Reading a nanobody interface on an L7Ae-like protein

The starting design is a nanobody that lays its CDR3 loop against a helix and neighboring strands of its target, a 50S ribosomal protein L7Ae-like protein from Bacillota. All structures and effects on binding here come from computation, not experiment.

Target: MALERLRKASKKVAGQKQALRAIKNGEAKVVLIARDAERHVIEPVVKEGSERQVEVIEVDNMVSLGKACGIKVKAAVAAILEE

Starting nanobody: QVKLQESGGGLVQPGESLTLSCAVSVRNFNKWTLGWYRQAPGKQREMVASISGDGSSNYLDSVKGRFTVSRDNTKNTVKLQMNSLKPEDTAIYYCNALLSILGLSFDYWGQGTQVTVSS

Structure prediction before any mutation:
Amino acid sequence: MALERLRKASKKVAGQKQALRAIKNGEAKVVLIARDAERHVIEPVVKEGSERQVEVIEVDNMVSLGKACGIKVKAAVAAILEE
Amino acid sequence: QVKLQESGGGLVQPGESLTLSCAVSVRNFNKWTLGWYRQAPGKQREMVASISGDGSSNYLDSVKGRFTVSRDNTKNTVKLQMNSLKPEDTAIYYCNALLSILGLSFDYWGQGTQVTVSS
């Protein structure tokens, strides 16, 4: 499951800017987006991920996504770099 | 990069058939709605047929019963079977791939393939 993959990943980032950088640099294997995130935050990530052939997966909410990243705040976007 | 590659266009006589094919380079192909559009000289581009990820299809009224859209999710292809072709079907036919996710829409177009039905 996507959140479990993120939880167990050896290298990951949280946040739109960090995820976008990872996608553009060819480092992102998977990008996760939260269904309750604001669309203007999600839009460039989905566009760039699709254009770069990076898998884009929806997860239920920002709270769960942040928790899977091991951070104390919500996250709209995360990326897995190494599993 | 998302790439769409059409094939199968050509010159035919009225009443003949053609099959158009489009290879679509996307991840998670089953989440995309695929479509065929056409544009004749001096006219606006119009939707001819579409097929959603769940297989639901829609057609332009003037092609219903003659054209059939289908998709192969294992080969990432969409096809348009065009039967009983008429001169008014003459146009450049374009493949389109649409991703709708969380209220956002992203679509991509092929270069087009010419279909000419002699008059």

Numbering runs sequentially along each chain, not by an antibody scheme. The binder's CDR3 residues Ile101, Leu102, Leu104 and Phe106 cover a patch that includes target Ile33, Ile42 and Val46, with charged side chains around it. Binder Tyr108 meets target Glu51, while binder Gln1, Ser25 and Arg27 hydrogen-bond to target Gln53. Each candidate carries mutations in the binder and is compared with the incumbent, the best design so far.

What does Leu102His/Gly103Glu/Leu104Arg do? In CDR3, Leu102 lies against target Ile33, Arg35, Arg39, Ile42 and Glu58, Gly103 grazes target Arg39, and Leu104 covers target Arg39, Ile42 and Glu43.

Prediction: Affinity falls sharply, and no reliable pose emerges. Polar groups probably suit this greasy patch poorly, though no single mutation can be blamed.

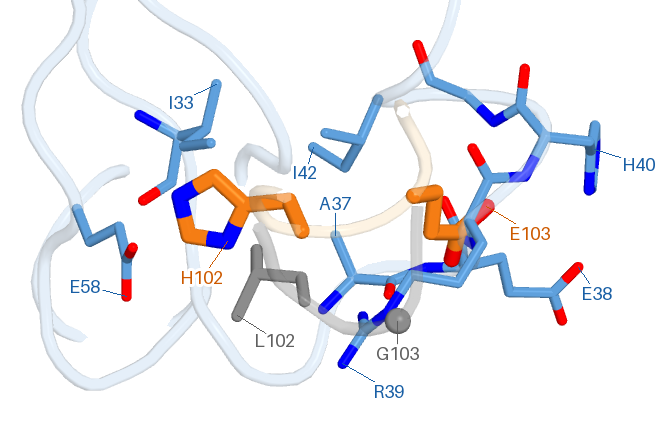
Leu102His/Gly103Glu overlaid on the earlier pose near target Ile33, Arg39 and Ile42, with old side chains gray, new ones orange and target residues blue. Here and below, any dashes link polar atoms that lie close in one sampled model; the text follows the consensus of the predictions, so the two can differ.

How does Lys31Arg/Leu102Glu fare? Lys31, in CDR1, brushes target Val56, and Leu102 sits by target Ile33 and Ile42.

Prediction: Modelled affinity drops steeply, with the binder's placement uncertain. A carboxylate between isoleucines and near target Glu58 is the likelier culprit.

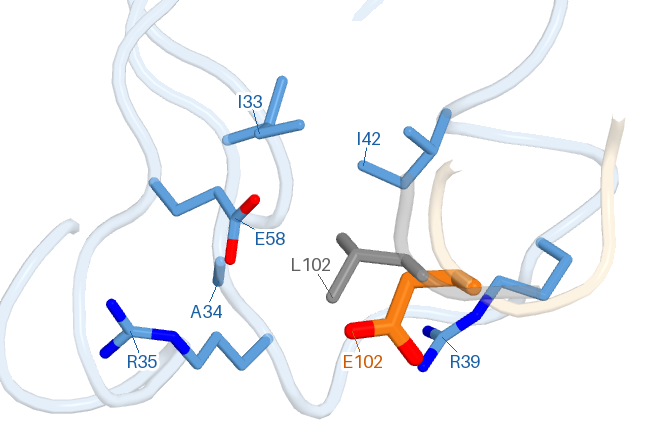
Leu102Glu overlaid on the earlier pose near target Ile33, Ile42 and Glu58.

What follows from Leu99Gly/Ile101Gly/Leu102Phe? Leu99 skims target Val46 and Ser50, Ile101 contacts target Ile33, Val46 and Glu58, and Leu102 adjoins it on the same patch.

Prediction: There is a large fall in affinity and no dependable structure. The glycines remove nonpolar surface and may loosen CDR3, obscuring the effect of phenylalanine.

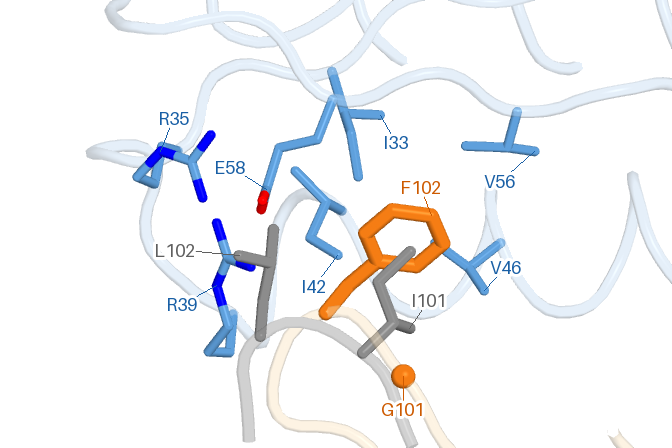
Leu102Phe/Ile101Gly beside target Ile33, Ile42 and Val46.

How does Gly103His/Tyr108Phe compare? Gly103 just reaches target Arg39, and Tyr108 rests against target Glu51.

Prediction: Affinity falls far below the incumbent's, without a settled pose. The loop may need glycine's flexibility, or the glutamate may favor tyrosine's hydroxyl.

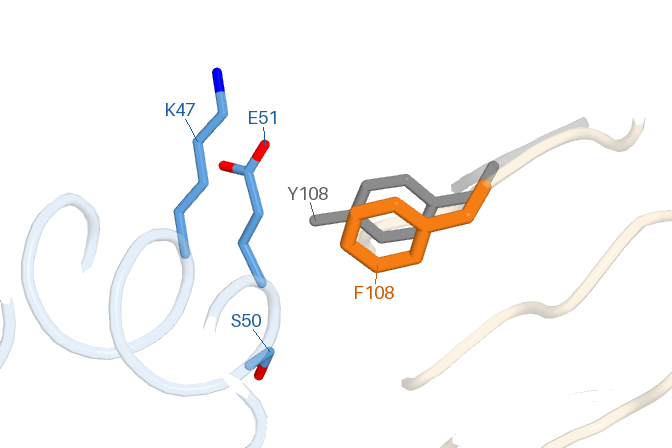
Tyr108Phe near target Lys47, Ser50 and Glu51.

What about Val26Met/Phe106Trp? Val26, in CDR1, has no lasting target contact, while Phe106 lies along target Glu43, Val46 and Lys47.

Prediction: A heavy loss of affinity is expected, and the docking is unresolved. Tryptophan may be too large for this spot on the helix, although methionine could contribute.

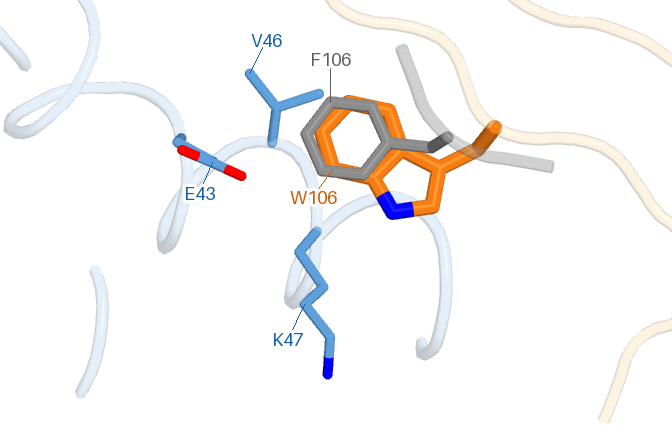
Phe106Trp beside target Glu43, Val46 and Lys47.

Where does Trp32Tyr/Phe106Lys lead? Trp32, in CDR1, lightly touches target Ser50, and Phe106 spans target Glu43, Val46 and Lys47.

Prediction: Affinity falls a long way, leaving no trustworthy pose. Lysine could pair with target Glu43, but it gives up the flat ring over Val46 and brings positive charge toward Lys47, which may outweigh that.

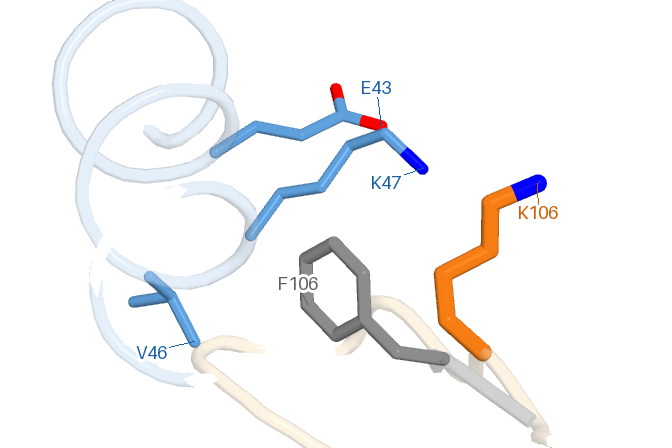
Phe106Lys overlaid on the earlier pose near target Glu43, Val46 and Lys47.

What comes of Arg27Asn/Lys31Met/Phe106Tyr? Arg27, in CDR1, leans on target Gln53 and hydrogen-bonds to its backbone. Lys31 grazes target Val56, and Phe106 covers target Val46.

Prediction: Computed affinity is much lower and the geometry doubtful. Even an added hydroxyl may be unwelcome at 106, but the CDR1 mutations could equally be responsible.

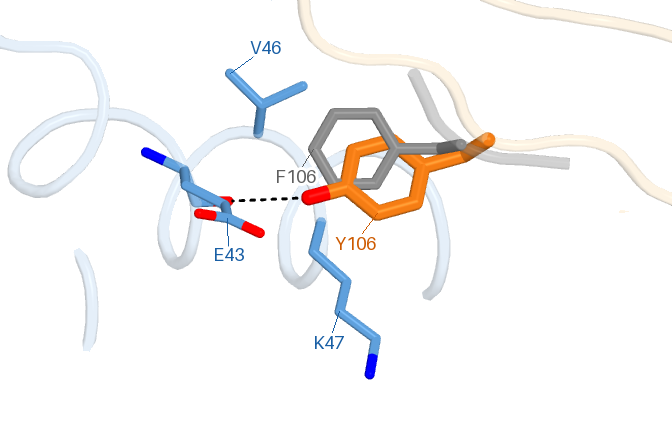
Phe106Tyr beside target Glu43, Val46 and Lys47.

How does Trp32Asn/Leu102Asp/Tyr108Asn perform? Trp32 brushes target Ser50, Leu102 contacts target Ile33 and Ile42, and Tyr108 meets target Glu51.

Prediction: Affinity falls markedly, with no clear binding arrangement. Swapping large side chains for short polar ones probably strips away too much packing surface.

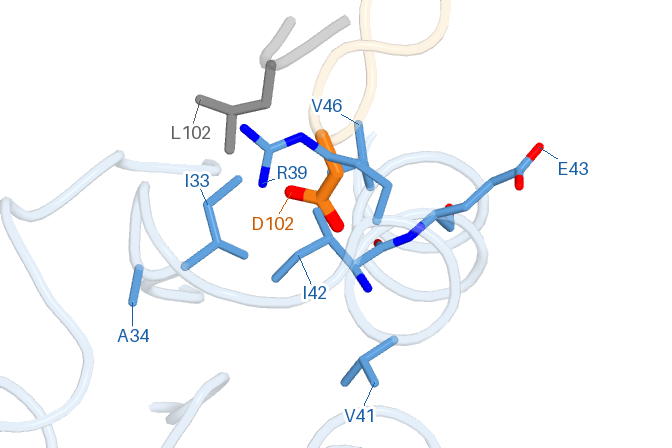
Leu102Asp overlaid on the earlier pose near target Ile33, Arg39 and Ile42.

What is the effect of Arg27Lys/Leu102Trp? Arg27 bonds to the backbone of target Gln53, and Leu102 nestles among target Ile33, Arg39 and Ile42.

Prediction: The model gives a steep fall in affinity and cannot place the binder reliably. Polar, charged and aromatic replacements at 102 have all accompanied losses, suggesting that leucine's shape matters, though none is tested alone.

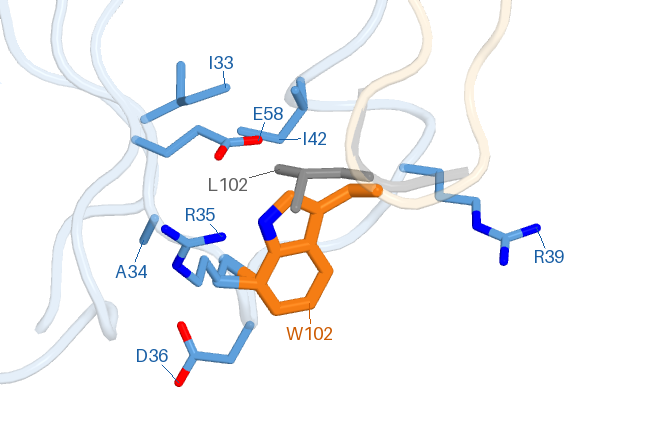
Leu102Trp among target Ile33, Arg35, Arg39 and Ile42.

What does Asp107Pro do? Asp107 sits in CDR3 between Phe106 and Tyr108, with no persistent target contact.

Prediction: Affinity rises, and this candidate becomes the incumbent. Proline makes no lasting contact either, so contacts do not explain the gain. It may stiffen the loop between its aromatic neighbors, or removing a negative charge may help near the target's glutamates.

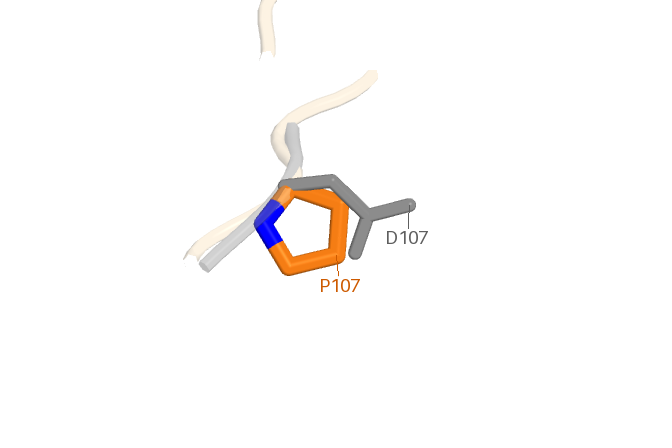
Asp107Pro, with no target residue close enough to be drawn.

With Pro107 in place, how does Asn28Ser/Phe106Trp fare? Asn28, in CDR1, skims target Glu55 and Val56, and Phe106 still lies over target Val46.

Prediction: Affinity falls substantially, and the pose is indeterminate. Tryptophan at 106 has now accompanied a loss with different partners, making it the stronger suspect.

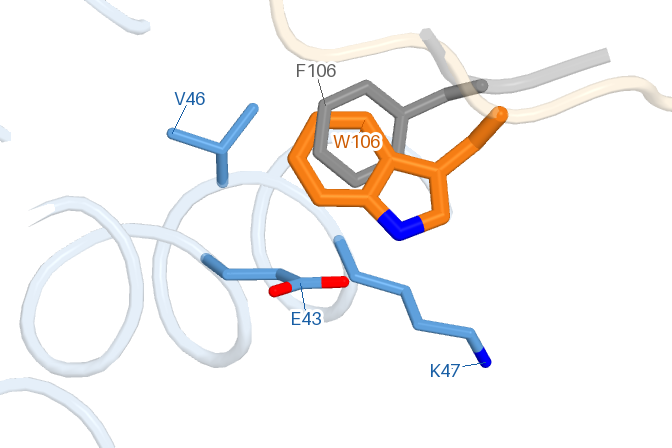
Phe106Trp near target Glu43, Val46 and Lys47.

What about Phe106Glu alone? The old ring contacts target Glu43, Val46 and Lys47.

Prediction: Expected affinity plunges, with no credible pose, and here the loss belongs to position 106. Glutamate probably covers target Val46 poorly and repels Glu43. Together, the variants suggest that this site favors a nonpolar ring of phenylalanine's size.

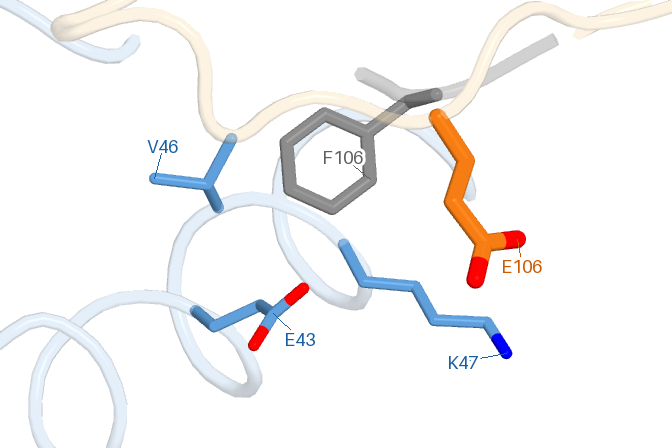
Phe106Glu beside target Glu43, Val46 and Lys47.

How does Arg27Ala/Lys31Arg/Ser52Arg compare? Arg27 hydrogen-bonds to the backbone of target Gln53, Lys31 grazes target Val56, and Ser52, in CDR2, has no regular partner on the target.

Prediction: Affinity rises, and all three mutations join the incumbent. Ala27 loses the hydrogen bond but still touches target Gln53. Arg31 bonds to the backbone of target Val56 and forms a salt bridge with Glu58, while Arg52 makes no steady contact. Arginine's broad, branched tip at 31 plausibly helps, though it is not isolated. Its presence in the earlier loss points further toward Leu102Glu as the cause there.

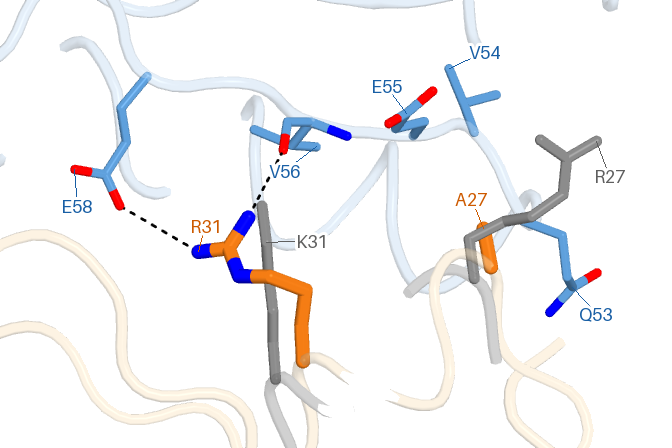
Arg27Ala/Lys31Arg along target Gln53, Val56 and Glu58.

What follows from Leu99His/Leu104Trp? Leu99 lightly touches target Val46 and Ser50, and Leu104 covers target Arg39, Ile42 and Glu43.

Prediction: The result is a large fall in affinity. His99 presses on target Val46, but Trp104 finds no stable contact. Binder Ile101 gains a backbone hydrogen bond to target Arg39, Leu102 leaves target Ile33 and Arg35 for Glu43 and Val46, and Arg31 loses its bond to target Val56. The new rings seem to push the loop out of its seat.

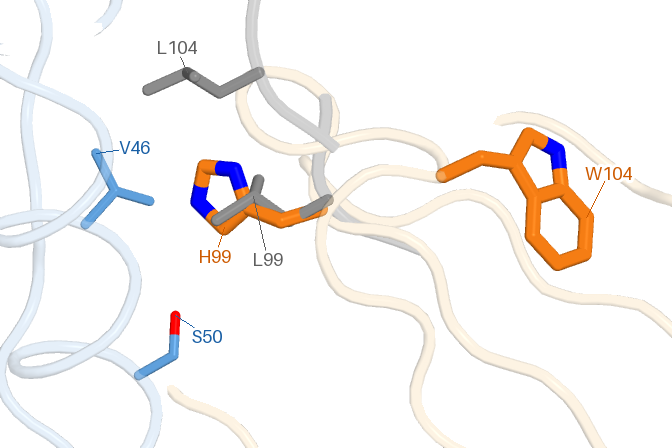
Leu104Trp/Leu99His near target Val46 and Ser50, with the old binder overlaid on the new pose.

What does Leu104Glu do? Leu104 rests on target Ile42, between Arg39 and Glu43.

Prediction: Affinity falls severely, and no convincing complex forms. Any attraction to target Arg39 apparently cannot offset placing charge by Ile42 and Glu43. With arginine and tryptophan also appearing in losses, a medium-sized aliphatic side chain seems preferred.

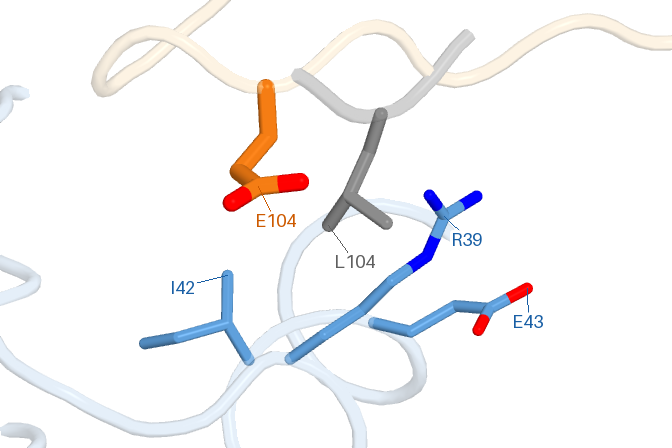
Leu104Glu beside target Arg39, Ile42 and Glu43.

Where does Asn28Ser/Ser100Arg lead? In the incumbent, Asn28 contacts and hydrogen-bonds to target Glu55, while Ser100, in CDR3, has no steady target contact.

Prediction: Modelled affinity rises, and both mutations are kept. Ser28 only grazes target Glu55 and Arg100 gains no lasting partner, so the contacts leave the gain unexplained. Extra positive charge may suit the acidic residues at this site.

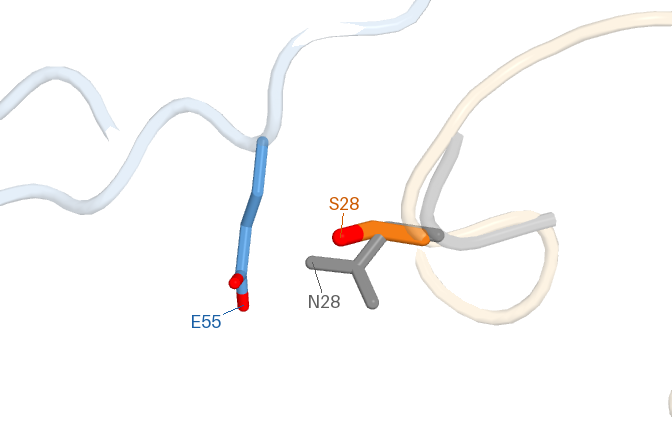
Asn28Ser near target Glu55.

How does Tyr108Ile perform? Tyr108 now both rests against target Glu51 and hydrogen-bonds to it.

Prediction: Affinity falls a great deal, and the pose shifts. Ile108 contacts target Gln53 instead. Binder Gln1 loses its hydrogen bonds to target Glu51 and Gln53, and binder Val2 moves from target Ser50 to bond with Gln53. Tyrosine's long ring and hydroxyl probably hold this edge in position, consistent with the losses involving phenylalanine and asparagine.

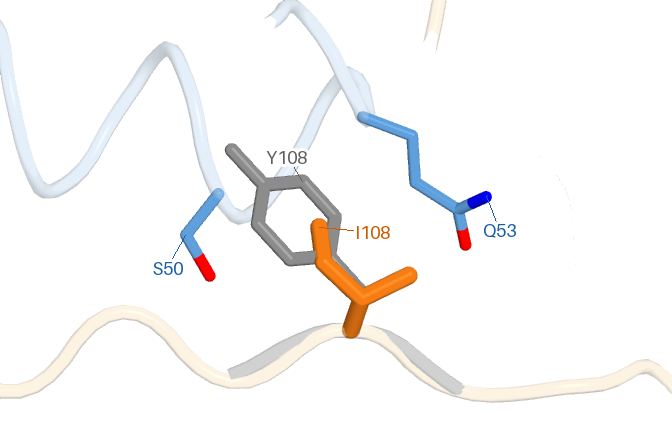
Tyr108Ile near target Ser50 and Gln53, with the old binder overlaid on the new pose.

What comes of Ala27Arg/Ser28Asn/Arg52Ser, which restores starting residues? Ala27 touches target Gln53, Ser28 brushes target Glu55, and Arg52 has no stable target contact.

Prediction: Affinity falls. Arg27 regains its bond to the backbone of target Gln53 and adds a salt bridge with Glu55, Asn28 skims target Glu55 and Val56, and Ser52 makes no steady contact. However, binder Arg31 loses its bond to the backbone of target Val56. That bond may matter more than those gained, although the mutations cannot be separated.

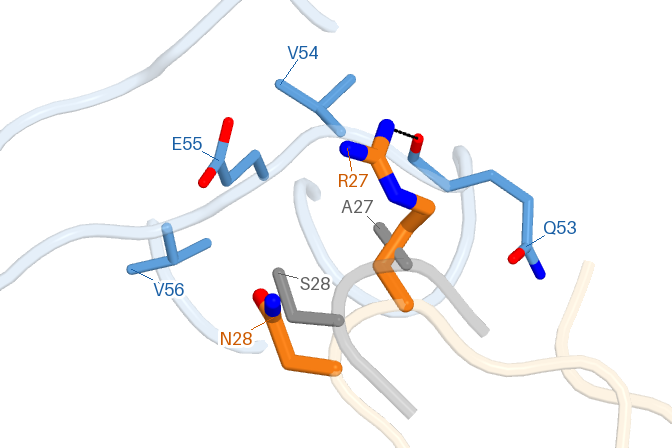
Ala27Arg/Ser28Asn along target Gln53, Glu55 and Val56.

What is the effect of Ala27Val/Ser28Tyr/Tyr108His? Ala27 meets target Gln53, Ser28 grazes target Glu55, and Tyr108 hydrogen-bonds to target Glu51.

Prediction: Computed affinity falls considerably. Val27 adds a backbone hydrogen bond to target Gln53, and Tyr28 contacts and bonds to target Glu55. His108 still touches target Glu51 but lacks the hydrogen bond. Binder Ile101 trades target Ile33 for Val56, and binder Val2 leaves target Ser50. The new CDR1 contacts apparently cannot compensate for these losses.

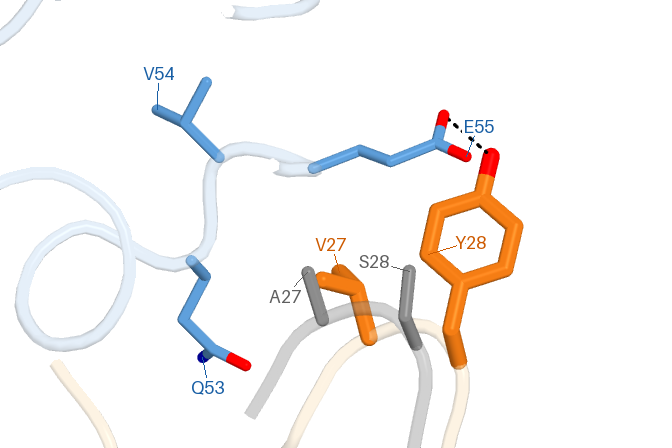
Ala27Val/Ser28Tyr along target Gln53, Val54 and Glu55.

The best design overall carries Arg27Ala/Asn28Ser/Lys31Arg/Ser52Arg/Ser100Arg/Asp107Pro. Its predicted affinity is far above that of the start, and its interface is modelled with confidence.

Final nanobody: QVKLQESGGGLVQPGESLTLSCAVSVASFNRWTLGWYRQAPGKQREMVASIRGDGSSNYLDSVKGRFTVSRDNTKNTVKLQMNSLKPEDTAIYYCNALLRILGLSFPYWGQGTQVTVSS

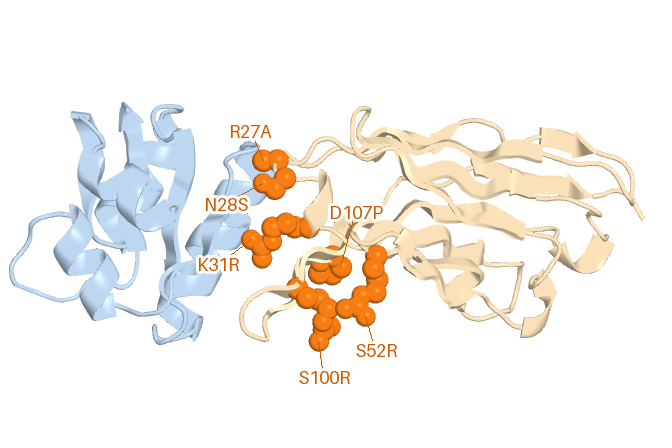
The final complex, with the target pale blue, the binder pale orange and side chains that differ from the start as orange spheres.

For this target, the predictions favor a nonpolar CDR3 core: binder Ile101 and Leu102 against target Ile33, Leu104 over target Ile42, and Phe106 along target Val46. Around it they favor binder Tyr108 bonded to target Glu51, Arg31 reaching target Val56 and Glu58, and the binder's N-terminus held by target Ser50, Glu51 and Gln53. Proline at 107 helps without a direct contact. Small residues at 27 and 28 and arginines at 52 and 100 are favored too, though only tested in combination.

The predictions argue against charges or larger rings at 102, 104 and 106, against replacing Tyr108, and against adding hydrogen bonds at the rim at the cost of existing anchors.